Student: The target is bacterial rubrerythrin, and the site is a helical surface mixing charged and hydrophobic side chains. The binder is an antibody Fv, numbered sequentially along each chain.

Target: MALEMDFSRLDGQDALDIAIVIEDEAQVAYEHLADWVAGDGNTEAAEFFKRMAVREKRHKEEITARRAELFGDSPPRYDDAAPWEAEVPDYEALGRKVSLEEAFNVAMGAETRAHDFYAGALEYIEEPKIAELFDWLRKAELEHQRMLTEEMEQHLG

Starting design: VH: QVQLVQSGSELKKPGASVKVSCKASGYLSDDDVINWVRQAPGQGLEWMGWIEVDDGYPTYAQGFTGRFVFSLDTSVSTAYLQISSLKAEDTAVYYCARSGDPDVFDDESDDYFAVWGQGTTVTVSS VL: DIQMTQSPSTLSASVGDRVTITCRASQSISNWLAWYQQKPGKAPKLLIYKASSLQSGVPSRFSGSGSGTEFTLTISSLQPDDFATYYCQQDYISPYTFGQGTKLEIK

Co-folded model of the target and the binder:
């Protein structure tokens, strides 16, 4: 599923607010995936997903700090982040018993959506402090995709 | 400034193993990674991968996912490269280099390879 | 993997010359490119990071430019100390590949 956004209408505050939602949902997804695969006895995969959740939480904290620096307490203009939110996996459906392959595919989808948002937004962001942050996030999410690929190969062969 | 000091040159026979050390003169920050770079005689530089200081998670470039093992001992601020089942084509200078963790946004430090060890020559000869 | 191709492979120049070395990436790497100098028997030395930023302690005769797929390292007035091999490296996505190197020979 590809992320489809109109980046040409994106301003700096909205970009940061969407990014916070993306990273929060990635953190939550990894926490759920860790619990579900641990329930199937996949302890090493669970620990990997827990580490990834911590990494996404760190991203959210960095974006939140930059948002506060540039825009203070200015209220979000998107009360519901749905317009820029990627199509998010149905986490209740993931509450069913999840195969290890399904877990890694869900995680890869989340990383791909995050990367595509940051890469796409960079062409339209004028504020240098936001562009710098998004270029860093773009790279970090590509590294996460590579980590997932290598971890999948170790577990799924 | 952190300095990286590597162990001395090694002469080995095919089939043996070698363990190259890379000791930081200061502490290794949780925000750092240690990269390994190979340079065969008369050849260019080849990134082998890195190990993350915060959790010891290794990442290997393609071609280095078998006989090459990165490890870390934070109690002595030392990273290690172990090469098993040595082959003649493993003859090279092996460098370590410090950079920043890509998951850490760092306004104040370089994420590029500004700090290198002096290199360790490993020679594999019958 | 992103391939980094340097040209020329060998370059001969005289002291005082302006020298350029080109690095091409097989896909866009934005400005995530570094340049290194390596002298025989020594570790590489970082010269330029983020395509155009001069590393501390590096002489100002070195400069970098470019973005996307095409990058250049320029030495504005070649000095005898600049005899070395030069490498570019992309830091956009792992593996963080190097160019094959450009050997600069000073006549």
């Amino acid at each position: 599923m590809a992320l489809e956004m109109d980046f040409s209408r994106l301003d700096g505050q909205d970009a940061l607010d969407i990014a916070i939602v993306i990273e929060d949902e990635a953190q939550v997804a990894y926490e759920h995936l860790a619990d579900w695969v641990a329930g199937d006895g996949n302890t090493e995969a669970a620990e990997f997903f827990k580490r990834m959740a911590v990494r996404e939480k760190r991203h959210k904290e960095e974006i939140t700090a930059r948002r506060a620096e540039l825009f203070g307490d200015s209220p979000p203009r998107y009360d519901d982040a749905a317009p820029w939110e990627a199509e998010v996996p149905d986490y209740e459906a993931l509450g069913r018993k999840v195969s290890l392959e399904e877990a890694f595919n869900v995680a890869m989808g989340a990383e791909t959506r995050a990367h595509d948002f940051y890469a796409g937004a960079l062409e339209y962001i004028e504020e240098p402090k936001i562009a710098e942050l998004f270029d860093w996030l773009r790279k970090a999410e590509l590294e996460h995709q590579r980590m997932l690929t290598e971890e999948m190969e170790q577990h799924l062969g | 400034q952190v300095q990286l000091v590597q162990s001395g040159s090694e002469l080995k026979k095919p089939g043996a193993s070698v363990k190259v050390s890379c000791k930081a003169s200061g502490y290794l920050s949780d925000d750092d990674v240690i990269n390994w770079v190979r340079q065969a005689p008369g050849q260019g530089l080849e990134w082998m991968g890195w190990i993350e200081v915060d959790d010891g998670y290794p990442t290997y470039a393609q071609g280095f996912t078998g006989r090459f093992v990165f490890s870390l001992d934070t109690s002595v601020s030392t990273a290690y490269l172990q090469i098993s089942s040595l082959k003649a084509e493993d003859t090279a200078v092996y460098y370590c280099a410090r950079s920043g963790d890509p998951d850490v946004f760092d306004d104040e430090s370089d994420d590029y390879f500004a700090v290198w060890g002096q290199g360790t020559t490993v020679t594999v000869s019958s | 993997d992103i391939q980094m191709t340097q040209s020329p492979s060998t370059l001969s120049a005289s002291v005082g010359d302006r020298v350029t070395i080109t690095c091409r990436a097989s896909q866009s790497i934005s400005n995530w490119l570094a340049w290194y100098q390596q002298k025989p028997g020594k570790a590489p030395k970082l010269l330029i990071y983020k395509a155009s930023s001069l590393q501390s302690g590096v002489p100002s005769r070195f400069s970098g430019s470019g973005s996307g797929t095409e990058f250049t390292l320029t030495i504005s007035s070649l000095q005898p100390d600049d005899f070395a091999t030069y490498y570019c490296q992309q830091d956009y996505i792992s593996p963080y590949t190097f160019g094959q190197g450009t050997k600069l020979e000073i006549k």

Tutor: All structures and binding effects here are computed, not measured. Each trial mutates the incumbent, the best design so far, and only an improvement replaces it.

Student: How do heavy Y57E and D107E with light Y92W rate for affinity?

Tutor: Strongly negative, the prediction says. Heavy Y57 lies against target F48, R51 and M147 and hydrogen-bonds to E151, which glutamate might repel. Heavy D107 pairs with target R66, and light Y92 touches target R138. The variant has no reliable pose, and no single mutation can be blamed.

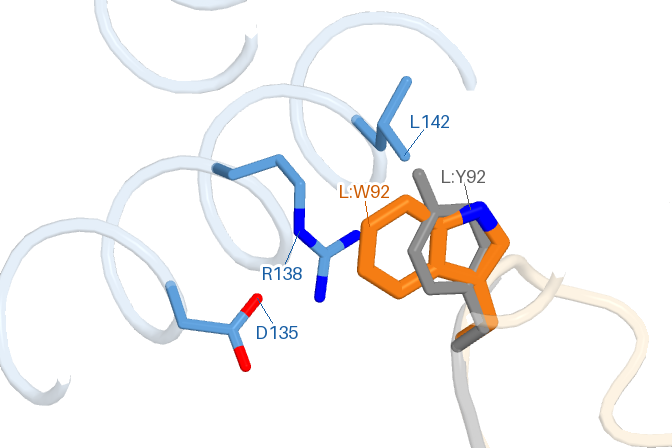
Light Y92W is overlaid on the earlier pose, with the old side chain gray, the new orange, and target D135, R138 and L142 blue. Only one of the repeated predictions is pictured each time, with dashes for its possible hydrogen bonds; the discussion ignores those that don't recur across predictions.

Student: Do heavy D55E and D103G compromise recognition?

Tutor: Yes, predicted recognition suffers badly. Both aspartates form salt bridges with target R55, and heavy D103 also hydrogen-bonds to target H59 and H144. The new contacts are uncertain, but glycine has no side chain to supply those bonds.

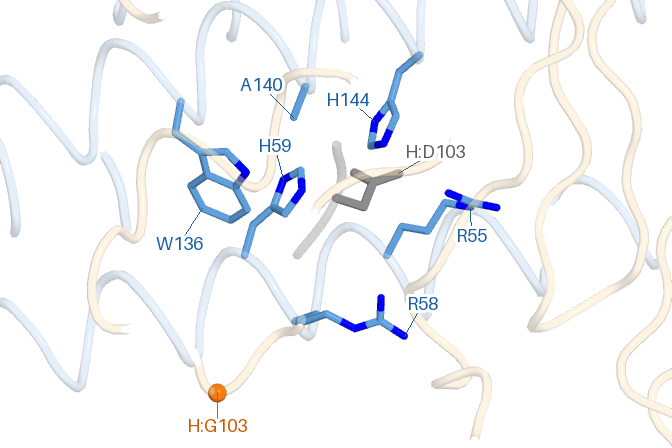
Heavy D103G is overlaid on the earlier pose near target R55, H59 and H144.

Student: With heavy D103F and light I93R, is binding less or more avid?

Tutor: Less avid, as modelled. Phenylalanine rests against target R55, E143, H144 and M147 but loses the salt bridge and hydrogen bonds, suggesting that packing cannot replace them. The light-chain arginine still touches target L142, though it may share the blame.

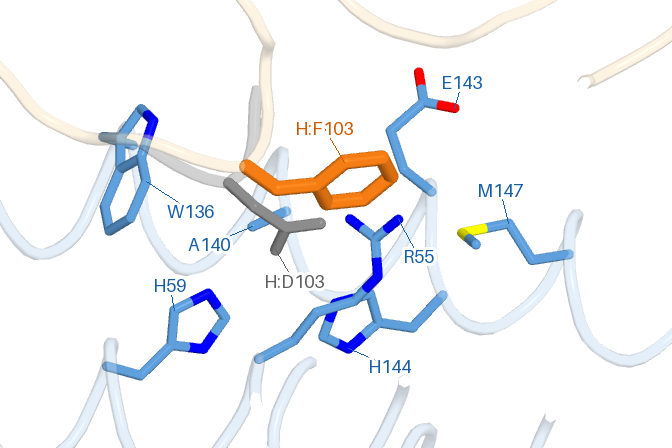
Heavy D103F is shown with target R55, H59, E143, H144 and M147.

Student: Do heavy P102I, V104G and Y112F disrupt association?

Tutor: Yes, severe disruption is predicted. In the incumbent, heavy P102 has a backbone hydrogen bond to target W136, heavy V104 grazes the target, and heavy Y112 makes no lasting contact. Glycine may loosen this loop, CDR-H3, but no dependable pose shows it.

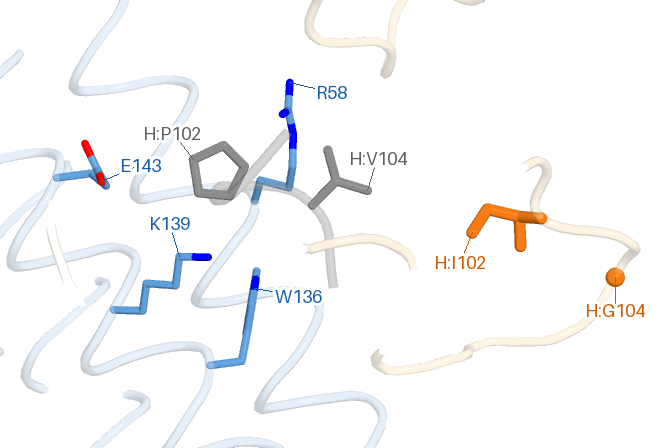
Heavy P102I and V104G are overlaid on the earlier pose near target R58 and W136.

Student: Is the variant with heavy P102D, F105Y and D107Y worse at binding?

Tutor: Yes, it is predicted to be far worse, and its placement is unclear. Heavy F105 nestles among target E62, E132, L133 and W136, where an added hydroxyl may fit poorly. Replacing heavy D107 also removes the charge that pairs with target R66.

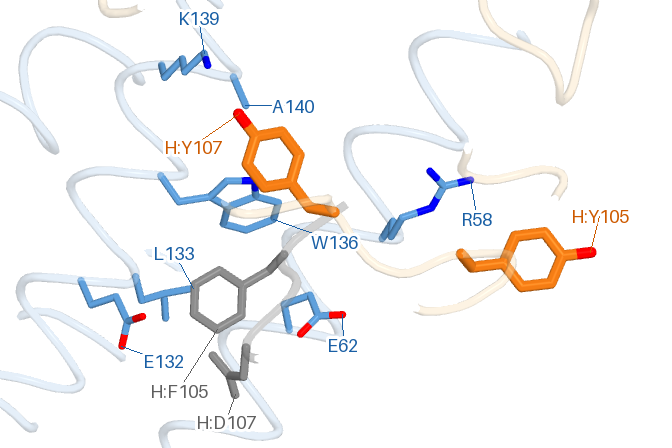
Heavy F105Y and D107Y are overlaid on the earlier pose near target E62, E132, L133 and W136.

Student: Would heavy P102Y with light S94V be a step backward?

Tutor: Yes, computed binding worsens sharply, leaving no trustworthy pose. Light S94 hydrogen-bonds to target E143 and R146, which valine's side chain cannot do, and tyrosine may crowd the heavy loop near target W136.

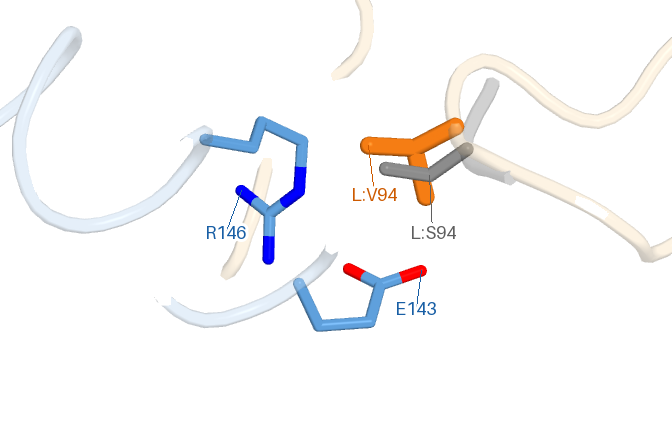
Light S94V is overlaid on the earlier pose near target E143 and R146.

Student: Rate heavy Y57L with light S94N for affinity.

Tutor: About null, by prediction, so the starting design stays. Leucine keeps only target R51, and asparagine touches target R146 without serine's hydrogen bonds. Light S30 gains a hydrogen bond to target D135, and light Y92 shifts from target R138 to K139, perhaps compensating.

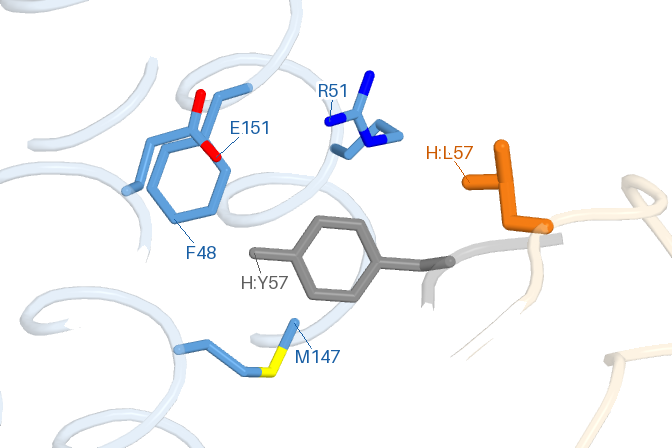
Heavy Y57L is shown with target F48, R51, M147 and E151.

Student: Do heavy S29F and P102I compromise recognition?

Tutor: Yes, greatly, in the prediction. Heavy S29 has no stable contact to lose, while replacing proline might alter the backbone that bonds to target W136. With the pose unresolved, the contacts offer no explanation.

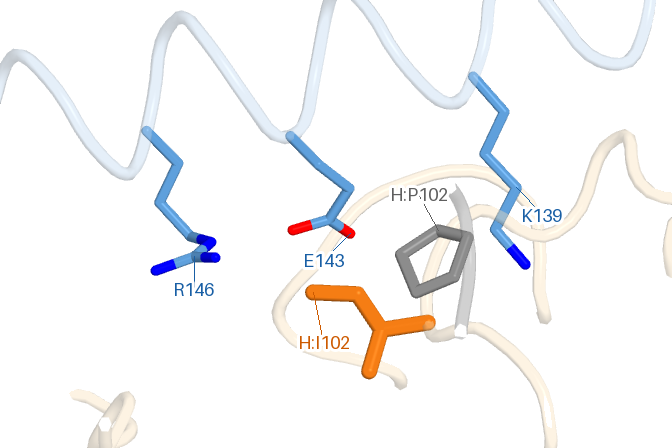
Heavy P102I is overlaid on the earlier pose near target K139, E143 and R146.

Student: Do heavy Y57N and light I93L make binding less or more avid?

Tutor: Much less avid binding is expected, with no settled pose. Asparagine probably cannot span target F48, R51 and M147 as the ring does, and leucine's different branching may fit target L142 less well.

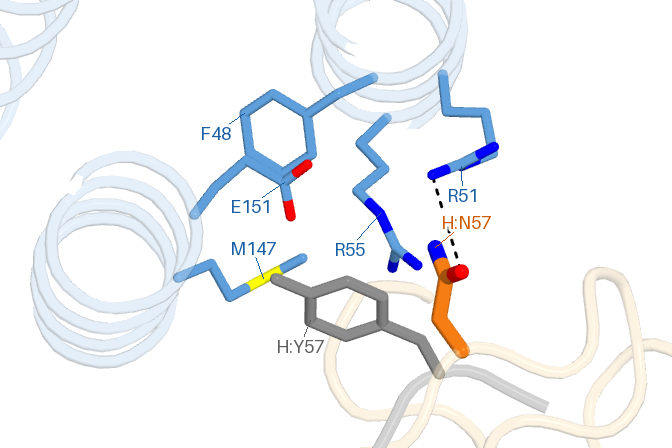
Heavy Y57N is shown with target F48, R51, M147 and E151.

Student: Does heavy Y57N disrupt association when paired with heavy F105M?

Tutor: Yes, modelled association weakens. Asparagine only brushes target R51, while methionine keeps target E132, L133 and W136 but loses E62. Giving up both rings plausibly costs packing.

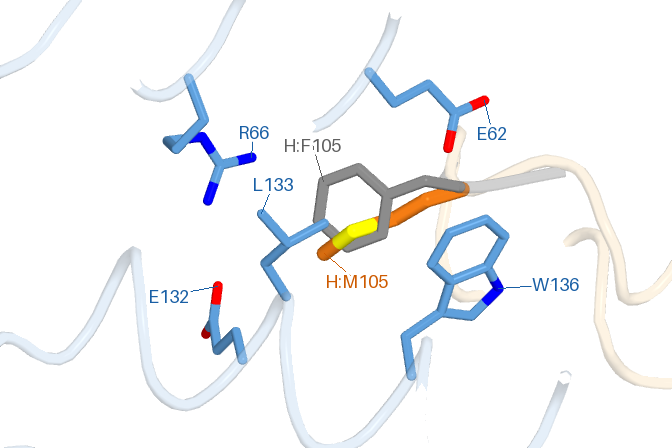
Heavy F105M is shown with target E62, E132, L133 and W136.

Student: Is the variant with heavy D32Y and light S30Y a worse binder?

Tutor: No, it is predicted to be better and becomes the incumbent. Light S30 only skims target D135, whereas tyrosine packs against and hydrogen-bonds to target R138, replacing light Y92 there. That may outweigh a lost salt bridge between light D91 and target K139. Heavy Y32 makes no consistent contact but could contribute indirectly.

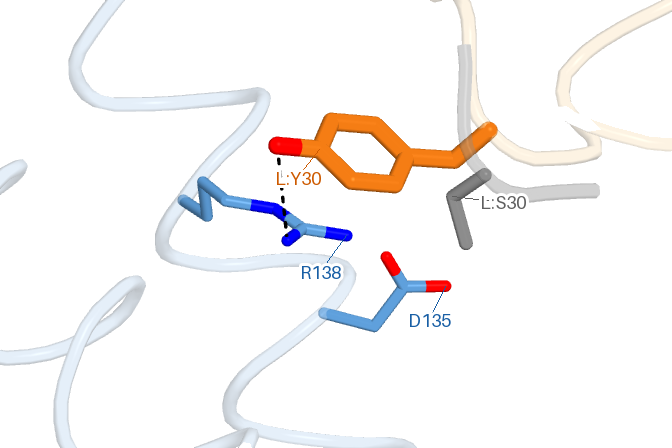
Light S30Y is shown with target D135 and R138.

Student: Would heavy P102I with light D91N be a step backward?

Tutor: Yes, a long one in predicted binding. Heavy P102 now only grazes target W136, A140 and E143, and light D91 has a backbone hydrogen bond to target K139. The variant cannot be placed reliably, so the cause stays open.

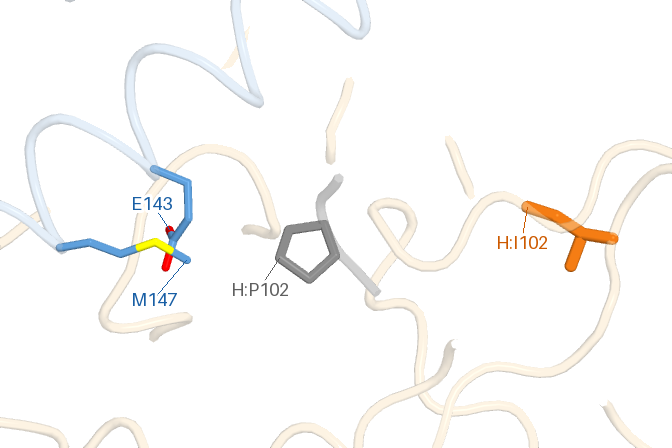
Heavy P102I is overlaid on the earlier pose near target E143 and M147.

Student: How do heavy D54Y and light N31F rate for affinity?

Tutor: Negative, as computed. Heavy D54 trades a salt bridge with target R58 for tyrosine packing against target V54. Light F31 leans on target D135, which loses its salt bridge with light K50. Both changes suggest that charge pairing matters more than bulk here.

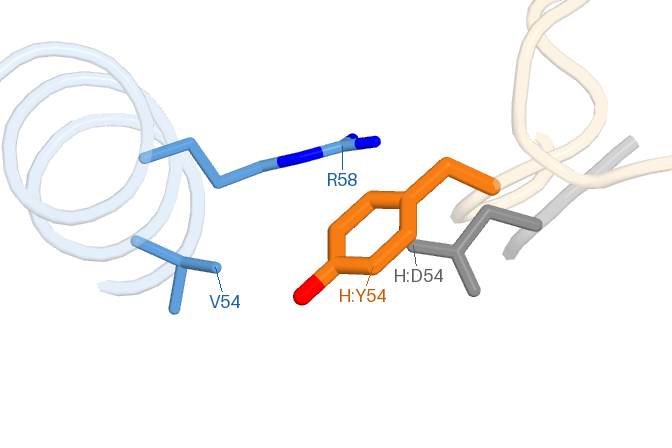
Heavy D54Y is shown with target V54 and R58.

Student: Do heavy P102I and D111Y compromise recognition?

Tutor: No, predicted recognition improves, and both are kept. Isoleucine replaces proline's glancing contacts with packing against target E143 and M147 and a backbone hydrogen bond to W136. Heavy Y111 also meets target W136, where aspartate had no regular contact. Since heavy P102I appears in earlier losses, any benefit seems to depend on the accompanying mutations.

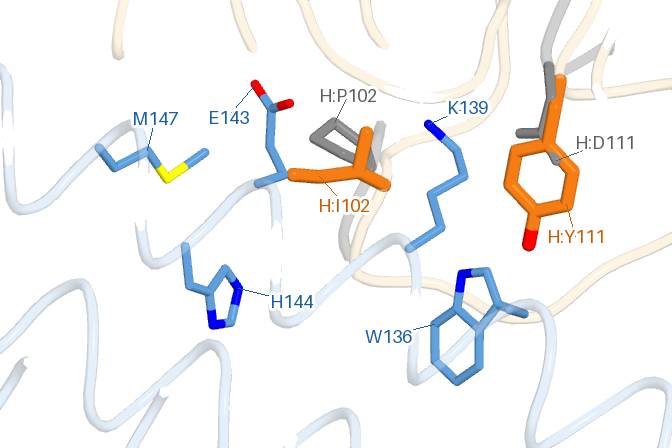
Heavy P102I and D111Y are shown with target W136, E143 and M147.

Student: With heavy D30T and Y111F plus light D91W, is binding less or more avid?

Tutor: Far less avid, by prediction, and the pose is uncertain. Heavy D30 hardly reaches target R58, and heavy F111 would retain a ring for target W136. Tryptophan may be too large where light D91 meets target K139, though it is not tried alone.

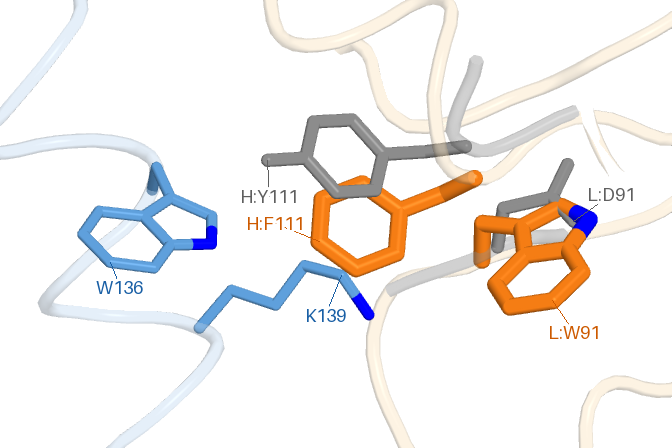
Heavy Y111F and light D91W are overlaid on the earlier pose near target W136 and K139.

Student: Do heavy I102M and light W32N disrupt association?

Tutor: Yes, modelled association falls steeply, with no convincing pose. Light W32 covers target D135 and K139 and hydrogen-bonds to D135, a role asparagine is probably too small to fill. Flexible methionine may also fit target E143 and M147 less snugly than isoleucine.

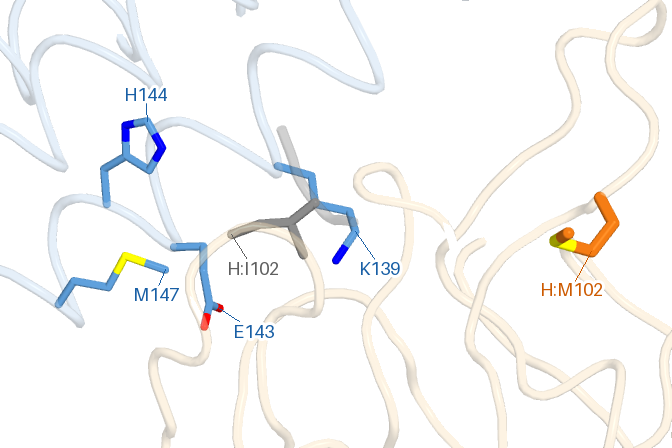
Heavy I102M is overlaid on the earlier pose near target E143 and M147.

Student: Is the variant with heavy P58T and light N31S and D91N worse at binding?

Tutor: No, it is predicted to be better, and all three are kept. Light N91 retains the backbone bond to target K139, light S31 loses a faint touch on target D135, and heavy 58 has no persistent contact either way. Light S94 gains a hydrogen bond to target R146, but the mutated residues' own contacts do not explain the improvement.

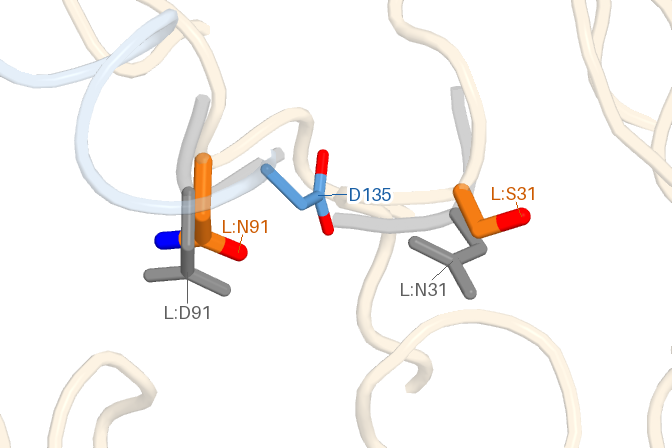
Light D91N and N31S are shown with target D135.

Student: Which design is best overall?

Tutor: This incumbent, predicted to bind far better than the start. It carries heavy D32Y, P58T, P102I and D111Y, and light S30Y, N31S and D91N.

Final design: VH: QVQLVQSGSELKKPGASVKVSCKASGYLSDDYVINWVRQAPGQGLEWMGWIEVDDGYTTYAQGFTGRFVFSLDTSVSTAYLQISSLKAEDTAVYYCARSGDIDVFDDESDYYFAVWGQGTTVTVSS VL: DIQMTQSPSTLSASVGDRVTITCRASQSIYSWLAWYQQKPGKAPKLLIYKASSLQSGVPSRFSGSGSGTEFTLTISSLQPDDFATYYCQQNYISPYTFGQGTKLEIK

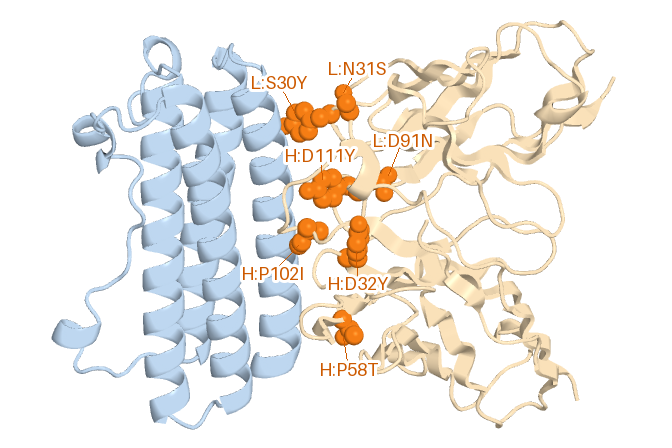
The final complex shows the target pale blue and the binder pale orange, with side chains that differ from the start as orange spheres.

Student: What does this target want from a binder?

Tutor: The predictions favor acids facing its arginines: heavy E52 and D103 at target R55, heavy D54 at target R58, and heavy D55 at target R51. Heavy D103 also bonds to target H59 and H144, while light K50 pairs with target D135.

They favor hydrophobic side chains around target W136 and M147, supplied by heavy Y57, I102, F105 and Y111, and rings at light 30 and 32 for target R138, D135 and K139. Polar light S94 and Y96 hold target E143, although light S94N with heavy Y57L is tolerated.

They disfavor combinations that strip those acids, put glutamate or asparagine at heavy 57, shrink light W32, put tryptophan at light 91, or add glycine to CDR-H3. Because every trial changes several residues, each single-position preference remains an inference.